Designing a minibinder for phosphinothricin N-acetyltransferase

The target is phosphinothricin N-acetyltransferase from Gammaproteobacteria.

Target sequence: MNSFVPNPELPRLPRGIREFTENDLEAMMNIFNETAGSGANSPVTRPMTYEEVKFYVNLYKRDGLPVYVYERRGEVLGWLSINRFSWGTQACYRTGETAIYVRGDHFGSGIGVLLCKATVILGKQAGLENLVAWIMAANTPSQKIVTAVGAHLWARLPNIARFGEQRSDVLLFGLPLGQSLNVPVRINVSEAV

Starting binder sequence: MYFSAKKLVETLRDEEDVEAVVRFLRQMVETGHIHEYPPGEVRRLADAIEPHAPELAEALRRQ

The predicted pose of the binder on its target:
């Protein structure tokens, strides 16, 4: 699926944001793995291998899904992806699930917000009508980042994440992107196509 | 990041992707990460991969 149709009225991507290349894979893996298994920032339970990252990221690209990095002075400092919504019926195919990863030595530097703004731009360019993010309740920095770009809490799923003896709520934040919602309104909504 | 056994089988239908799927599954067996898949799904993967990599299919069936 090639989902990208540029809209010239949309803001340009922030400086330093570009599509990933093969040369970025090791840095992307290292950034992802910094928090894997900790339970602090994501539900990921173990580090990924290089071959796992390479396979997943290249398959997303082949499927037309955005995978972008933030680069500064030759260093990859973070990356993002937008995937199909995991409750993946055709009725929901215009909803994207976002993920953002920031290198730990650059937490609090604004890179998270910059990547999050990029996901909004890329989601609009892809014709998506909503972006969502699953965020651990203890991950207050990620909650602030998505709220800064206009996302709101849509759901709280109690105690569904476990790391050893710890239980955590998972939050679903959502952001409507608009425009593609010009489907005619009908009282008989079961017939909306 | 996760791809179901169904997605991997569908990906094998494209000859351009065969080598990547085979390499991925070999890595999953070598690391033991293949056990993150339910046993029935591992058998499905073994059946799908057999025309492309018979030794890997055998390794998957032993999981």
């Amino acid at each position: 699926m090639n989902s990208f149709v540029p809209n010239p009225e949309l803001p340009r991507l922030p400086r330093g944001i570009r599509e990933f290349t093969e040369n970025d894979l090791e840095a992307m893996m290292n950034i992802f793995n910094e928090t894997a298994g900790s339970g602090a920032n994501s539900p990921v339970t173990r580090p990924m291998t290089y071959e796992e990252v390479k396979f997943y990221v290249n398959l997303y690209k082949r499927d037309g899904l955005p995978v972008y990095v933030y680069e500064r002075r030759g260093e990859v400092l973070g990356w993002l992806s937008i995937n199909r919504f995991s409750w993946g019926t055709q009725a929901c195919y215009r909803t994207g699930e976002t993920a953002i990863y920031v290198r730990g030595d650059h937490f609090g530097s604004g890179i998270g917000v910059l990547l999050c703004k990029a996901t909004v731009i890329l989601g609009k360019q892809a014709g998506l009508e909503n972006l969502v993010a699953w965020i651990m309740a203890a991950n207050t920095p990620s909650q602030k980042i998505v709220t800064a770009v206009g996302a709101h809490l849509w759901a709280r799923l109690p105690n569904i994440a476990r790391f050893g003896e710890q239980r955590s709520d998972v939050l679903l934040f959502g952001l409507p992107l608009g425009q593609s919602l010009n489907v005619p309104v009908r009282i008989n909504v079961s017939e909306a196509v | 990041m996760y791809f179901s056994a169904k997605k991997l089988v569908e990906t094998l239908r494209d000859e351009e992707d065969v080598e990547a799927v085979v390499r991925f599954l070999r890595q999953m067996v070598e690391t033991g990460h293949i056990h993150e898949y339910p046993p029935g799904e591992v058998r499905r993967l073994a059946d799908a991969i057999e025309p492309h990599a018979p030794e890997l299919a055998e390794a998957l069936r032993r999981q």

Nothing here is measured in the laboratory; all structures and effects on binding are computational predictions.

What happens when Phe24, in the binder's second helix, changes to Trp?

Result: The modelled interface deteriorates sharply. In the starting design, Phe24 rests against the target's Glu52, Phe55 and Tyr56, whereas with Trp the binder cannot be placed reliably on the target. The larger double ring may not fit a space that suits Phe. The starting design remains the current lead.

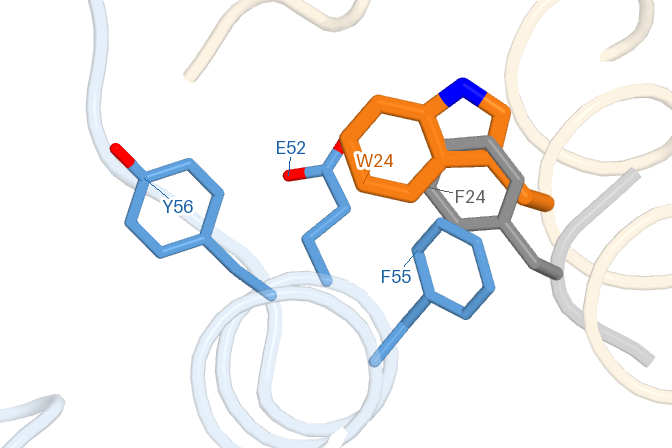
Phe24 to Trp, with the old side chain in gray, the new one in orange, and target residues Glu52, Phe55 and Tyr56 in blue. Throughout, dashed lines are the polar contacts of just the one model drawn; some don't hold up in repeat predictions, and the text doesn't count them.

How does the design fare with Asp17 to Met, also in the second helix?

Result: The modelled interface improves greatly, and this design becomes the current lead. Asp17 forms a salt bridge with target Arg62, while Met lies against both Arg62 and Asn58. The binder also shifts: its Tyr2 meets target Phe32 and Val44 and hydrogen-bonds to the backbone of Arg46, and its Met1 leaves target Met48, Tyr56 and Tyr60. A flexible, nonpolar side chain may suit the hydrocarbon stretch of the arginine, though this effect cannot be separated from the shift.

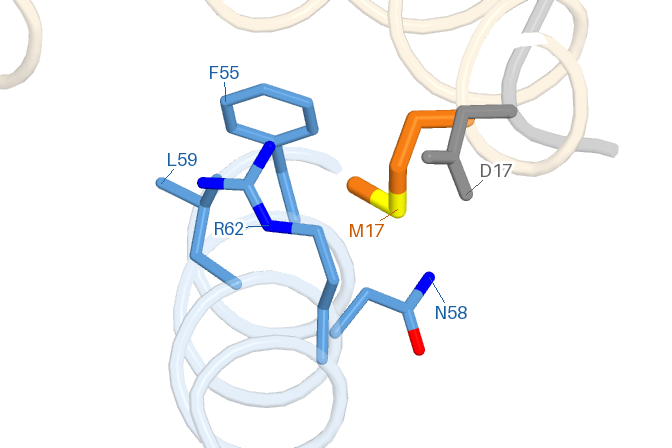
Asp17 to Met, shown with target Phe55, Asn58, Leu59 and Arg62.

What does Phe3 to Trp do in the loop at the binder's N-terminus?

Result: This edit makes the modelled interface deteriorate and is dropped. Trp keeps the contacts Phe3 makes with target Phe55, Tyr56 and Leu59 but loses Glu52. Elsewhere, binder Met28 and His33 pick up that glutamate, while binder Tyr2 loses its recently gained contacts. The extra bulk at position 3 is probably hard to accommodate.

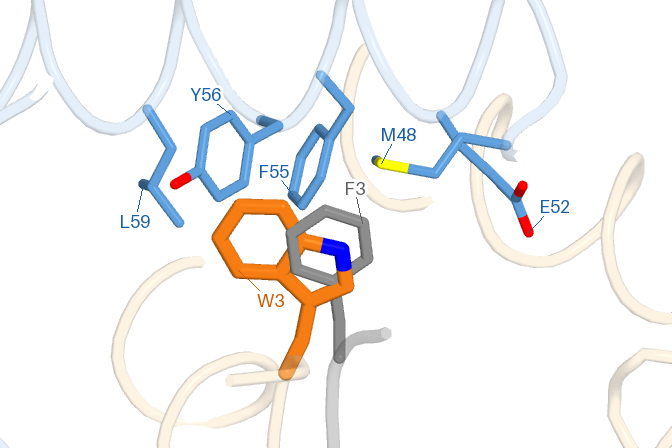
Phe3 to Trp beside target Met48, Glu52, Phe55, Tyr56 and Leu59.

What follows from Gln27 to His in the binder's second helix?

Result: The modelled interface improves, so His27 joins Met17 in the current lead. Gln27 touches only target Glu51; His keeps that contact and also rests against Thr49 and hydrogen-bonds to it. Binder Met1 regains target Tyr56, and binder Met28 and His33 engage Glu52, while binder Tyr2 lets go of the target. A compact ring that can both pack and hydrogen-bond seems well matched to this polar patch.

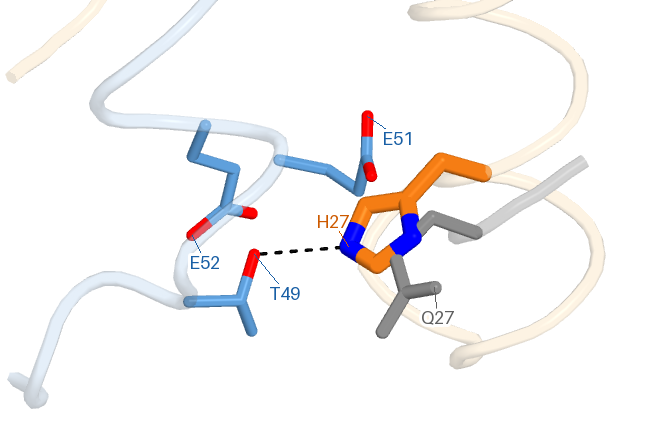
Gln27 to His, with Thr49, Glu51 and Glu52 of the target.

How does the N-terminal loop respond to Phe3 to Tyr?

Result: The modelled interface is essentially unchanged, and the current lead keeps Phe3. Both rings touch target Tyr56 and Leu59, but Tyr exchanges the contact with Phe55 for one with Tyr60. Trading one aromatic neighbour for another appears to bring no net benefit.

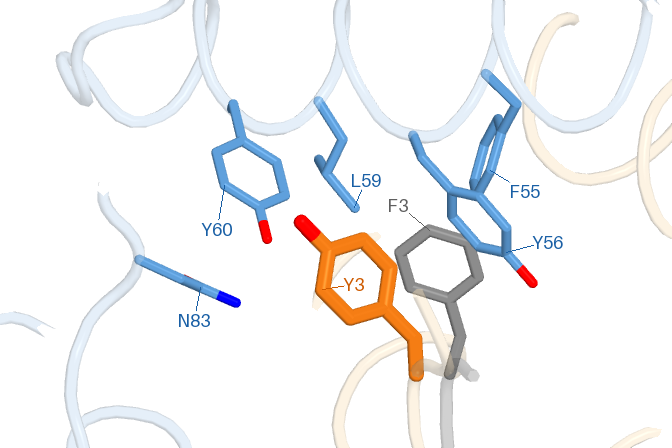
Phe3 to Tyr among target Phe55, Tyr56, Leu59, Tyr60 and Asn83.

What is the effect of His27 to Tyr in the second helix?

Result: The modelled interface deteriorates severely, so His27 stays. Tyr still lies against target Thr49 and Glu51, but the hydrogen bond to Thr49 is gone. The binder moves, restoring its Tyr2 contacts while pulling its Met1 from target Tyr56 and its Met28 and His33 from Glu52. Tyr can form hydrogen bonds too, but its hydroxyl probably sits too far out to replace a histidine nitrogen.

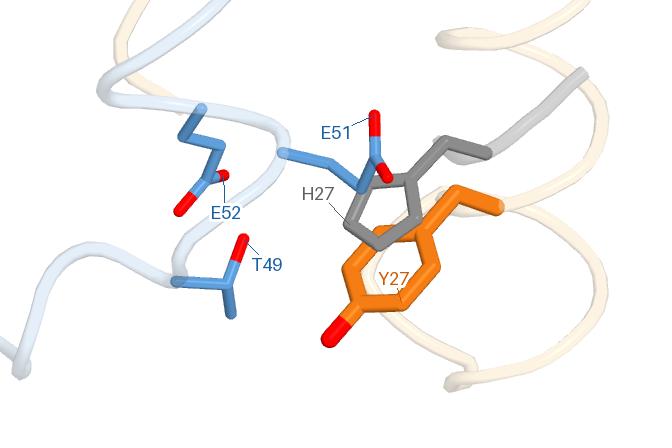
His27 to Tyr next to target Thr49, Glu51 and Glu52.

What happens with Thr11 to Met, in the binder's first helix?

Result: Here the modelled interface deteriorates, and the edit is not kept. Thr11 hydrogen-bonds to target Arg62 in the current lead, whereas Met gives up that bond and settles against target Phe55 and Leu59. The added nonpolar contact apparently does not make up for replacing a small polar residue near the arginine.

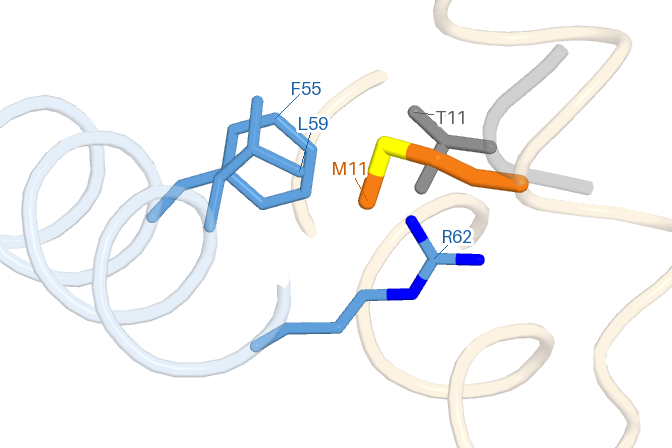
Thr11 to Met, shown with target Phe55, Leu59 and Arg62.

How does Met28 to His, in the second helix, affect the design?

Result: The modelled interface deteriorates, leaving Met28 in place. His keeps the contact Met makes with target Glu52 and adds a hydrogen bond to it, and the binder's Tyr2 contacts return. However, binder Lys7 loses its salt bridge to target Asp63, binder His33 its hydrogen bond to Arg46, and binder Met1 its contact with Tyr56. The local gain may be outweighed by these scattered losses.

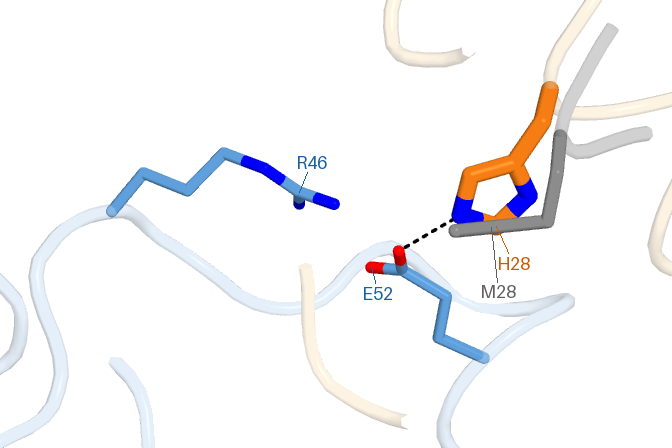
Met28 to His beside the target's Arg46 and Glu52.

What does Asp14 to Gln do in the loop between the binder's first two helices?

Result: The modelled interface holds steady, and the current lead is retained. The salt bridge from Asp14 to target Arg62 becomes a hydrogen bond from Gln. Binder Glu16 now touches Arg62 and forms its own salt bridge, which may compensate for the missing charge.

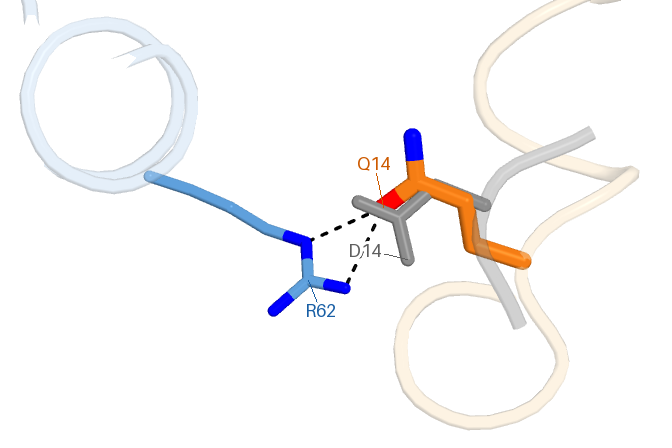
Asp14 to Gln, with target Arg62.

How does the design fare with His27 to Trp in the second helix?

Result: A large deterioration of the modelled interface follows, and His27 is retained. Trp touches target Thr49, Glu51 and Glu52 but makes no hydrogen bond to Thr49. The binder shifts, with the same gains and losses elsewhere as for Tyr27. Together these designs suggest that a bigger ring dislodges the binder from the arrangement that His supports.

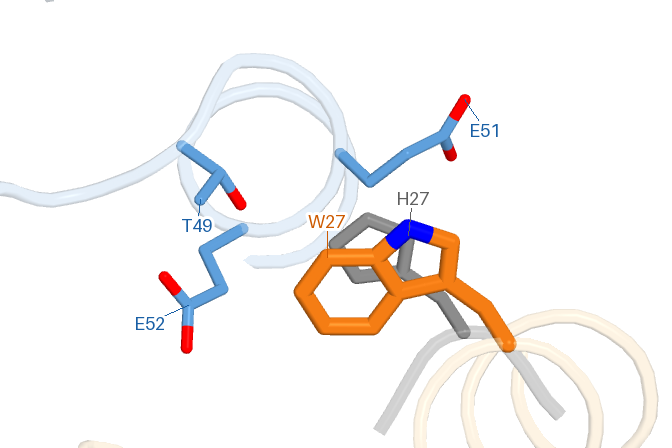
His27 to Trp alongside target Thr49, Glu51 and Glu52.

What follows from Asp14 to Leu in the loop after the first helix?

Result: The modelled interface deteriorates steeply, and the edit is discarded. Leu cannot reproduce the salt bridge from Asp14 to target Arg62, and no dependable bound arrangement emerges. With no new contacts to inspect, the reason is uncertain, but a branched, nonpolar side chain may be unsuitable in a loop beside a charged residue.

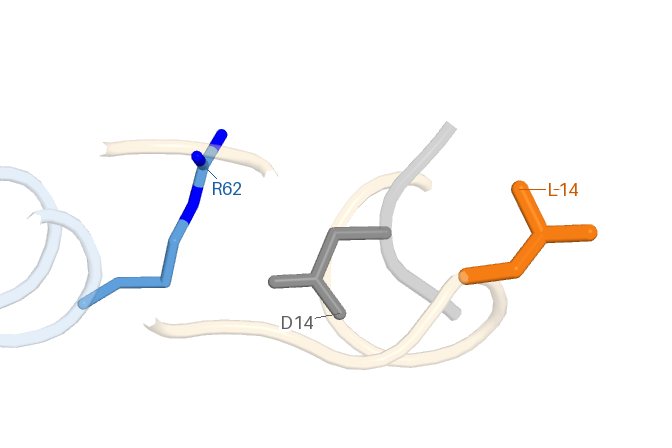
Asp14 to Leu near target Arg62, with the variant superimposed on the current lead's pose.

What is the effect of Asp14 to Asn in that same loop?

Result: Little changes in the modelled interface, so Asp14 stays. Asn has much the same shape as Asp but no charge, and the salt bridge dwindles to a glancing contact with target Arg62. This suggests that the charge pair is dispensable as long as the position remains polar.

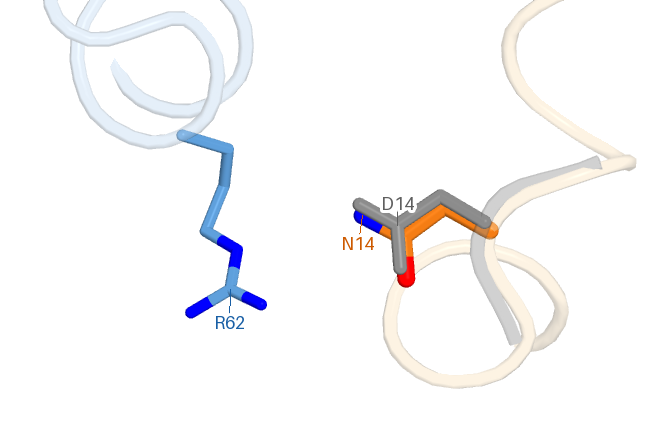
Asp14 to Asn beside Arg62 of the target.

What happens when Leu8, in the binder's first helix, changes to Met?

Result: The modelled interface stays about level, and the current lead keeps Leu8. Leu sits against target Phe55, while the more flexible Met finds no lasting partner on the target. The contacts do not explain why this loss costs so little.

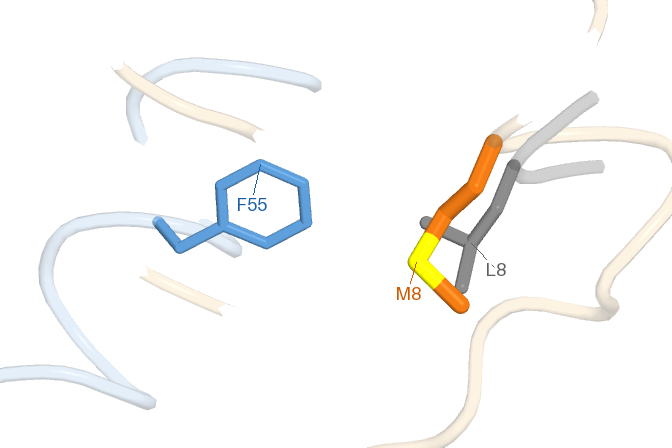
Leu8 to Met, shown with target Phe55.

How does Glu36 to Trp, in the loop after the second helix, affect the design?

Result: With this edit the modelled interface deteriorates, so Glu36 remains. Glu lies along target Arg46 and forms a salt bridge with it, whereas Trp only grazes Thr45 and Arg46. Binder His27 gains a contact with target Glu52, but that seems a poor exchange for a well-placed pair of opposite charges.

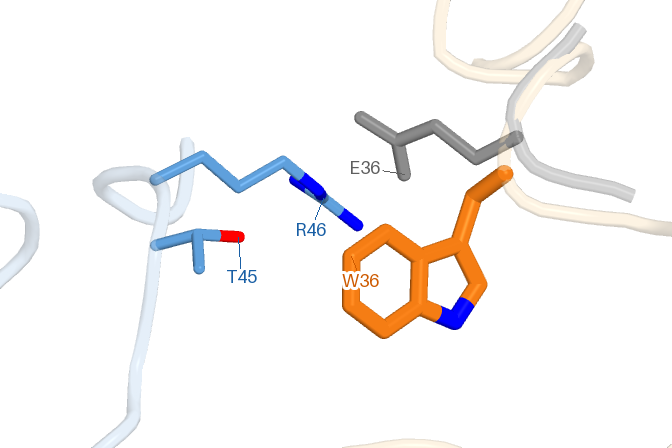
Glu36 to Trp near target Thr45 and Arg46.

What does Tyr2 to Phe do in the binder's N-terminal loop?

Result: The modelled interface is much the same, and the edit is not carried forward. Tyr2 has no persistent target contact in the current lead. Phe, lacking the hydroxyl, nestles against target Phe32, Val44, Arg46, Met48 and Glu52, while binder Met1 loses Tyr56. Touching more of the target does not by itself strengthen predicted binding.

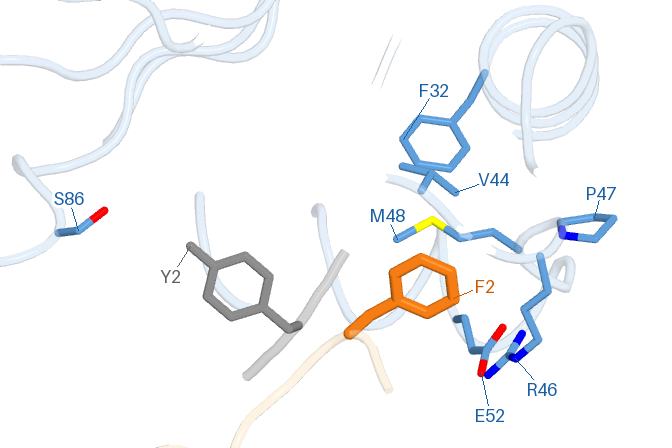
Tyr2 to Phe among target Phe32, Val44, Arg46, Pro47, Met48, Glu52 and Ser86.

How does the same loop respond to Phe3 to Val?

Result: The modelled interface improves, and Val3 enters the current lead alongside Met17 and His27. Val keeps the contacts with target Tyr56 and Leu59 and gives up the one with Phe55. Since Trp does worse here and Tyr matches Phe, a smaller nonpolar side chain plausibly fits more easily against the target helix.

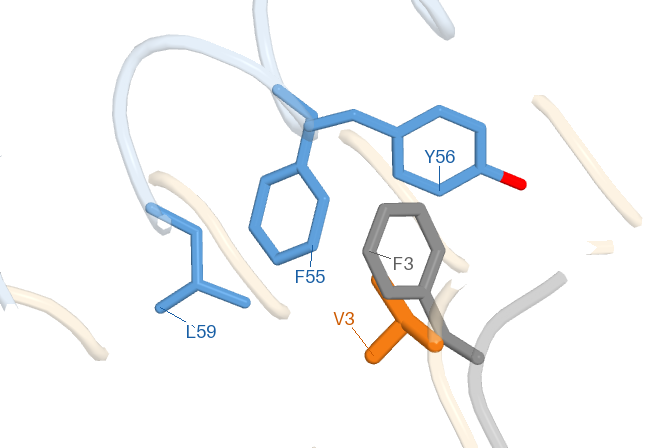
Phe3 to Val, with target Phe55, Tyr56 and Leu59.

What follows from Asp14 to Lys, a charge reversal in the loop after the first helix?

Result: There is no appreciable change in the modelled interface, and Asp14 is kept. Asp rests against target Arg62 and pairs with its charge, while Lys forms a salt bridge with neighbouring Asp63 instead. Binder Lys7 also ceases to sit near the like charge of Arg62. With opposite charges side by side, the target can apparently offer a partner to either residue.

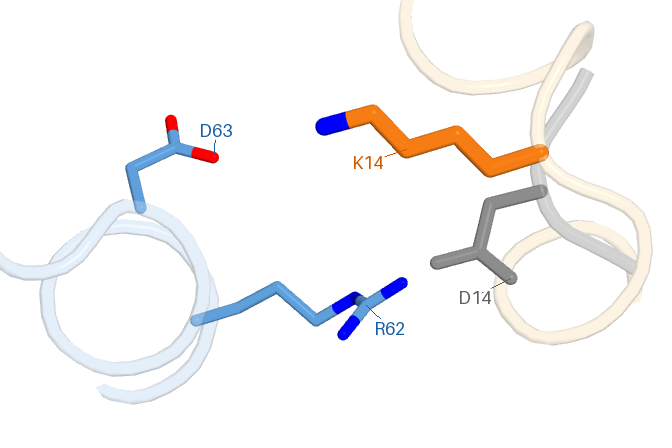
Asp14 to Lys beside target Arg62 and Asp63.

The best design overall combines Phe3 to Val, Asp17 to Met and Gln27 to His. Its interface is predicted with confidence and is greatly improved over that of the starting design.

Final binder sequence: MYVSAKKLVETLRDEEMVEAVVRFLRHMVETGHIHEYPPGEVRRLADAIEPHAPELAEALRRQ

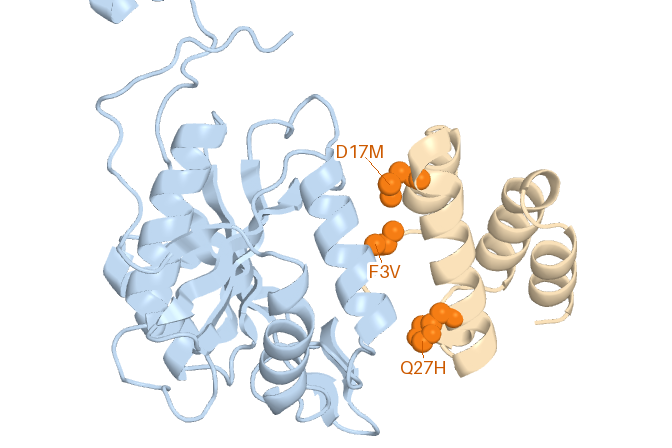
The whole final complex, with the target in pale blue, the binder in pale orange, and side chains that differ from the start as orange spheres.

For this target, the predictions favor a binder that covers Phe55, Tyr56 and Leu59 with nonpolar side chains of modest bulk. Binder Phe24 spans target Glu52, Phe55 and Tyr56, binder Leu8, Ala20 and Val21 gather around Phe55, and a small Val at position 3 meets Tyr56 and Leu59. Beside target Arg62, Met is strongly preferred to Asp at binder position 17.

Around that centre, the predictions favor well-placed polar groups: binder His27 hydrogen-bonding to target Thr49, binder His33 to Arg46 and Glu52, and salt bridges from binder Glu36 to Arg46 and from binder Lys7 to Asp63. Binder position 14 accepts Asp, Asn, Gln or Lys, so polarity seems to matter more there than charge. The choices to avoid in the binder are Trp at 3, 24, 27 or 36, Tyr at 27, Leu at 14, Met at 11 and His at 28.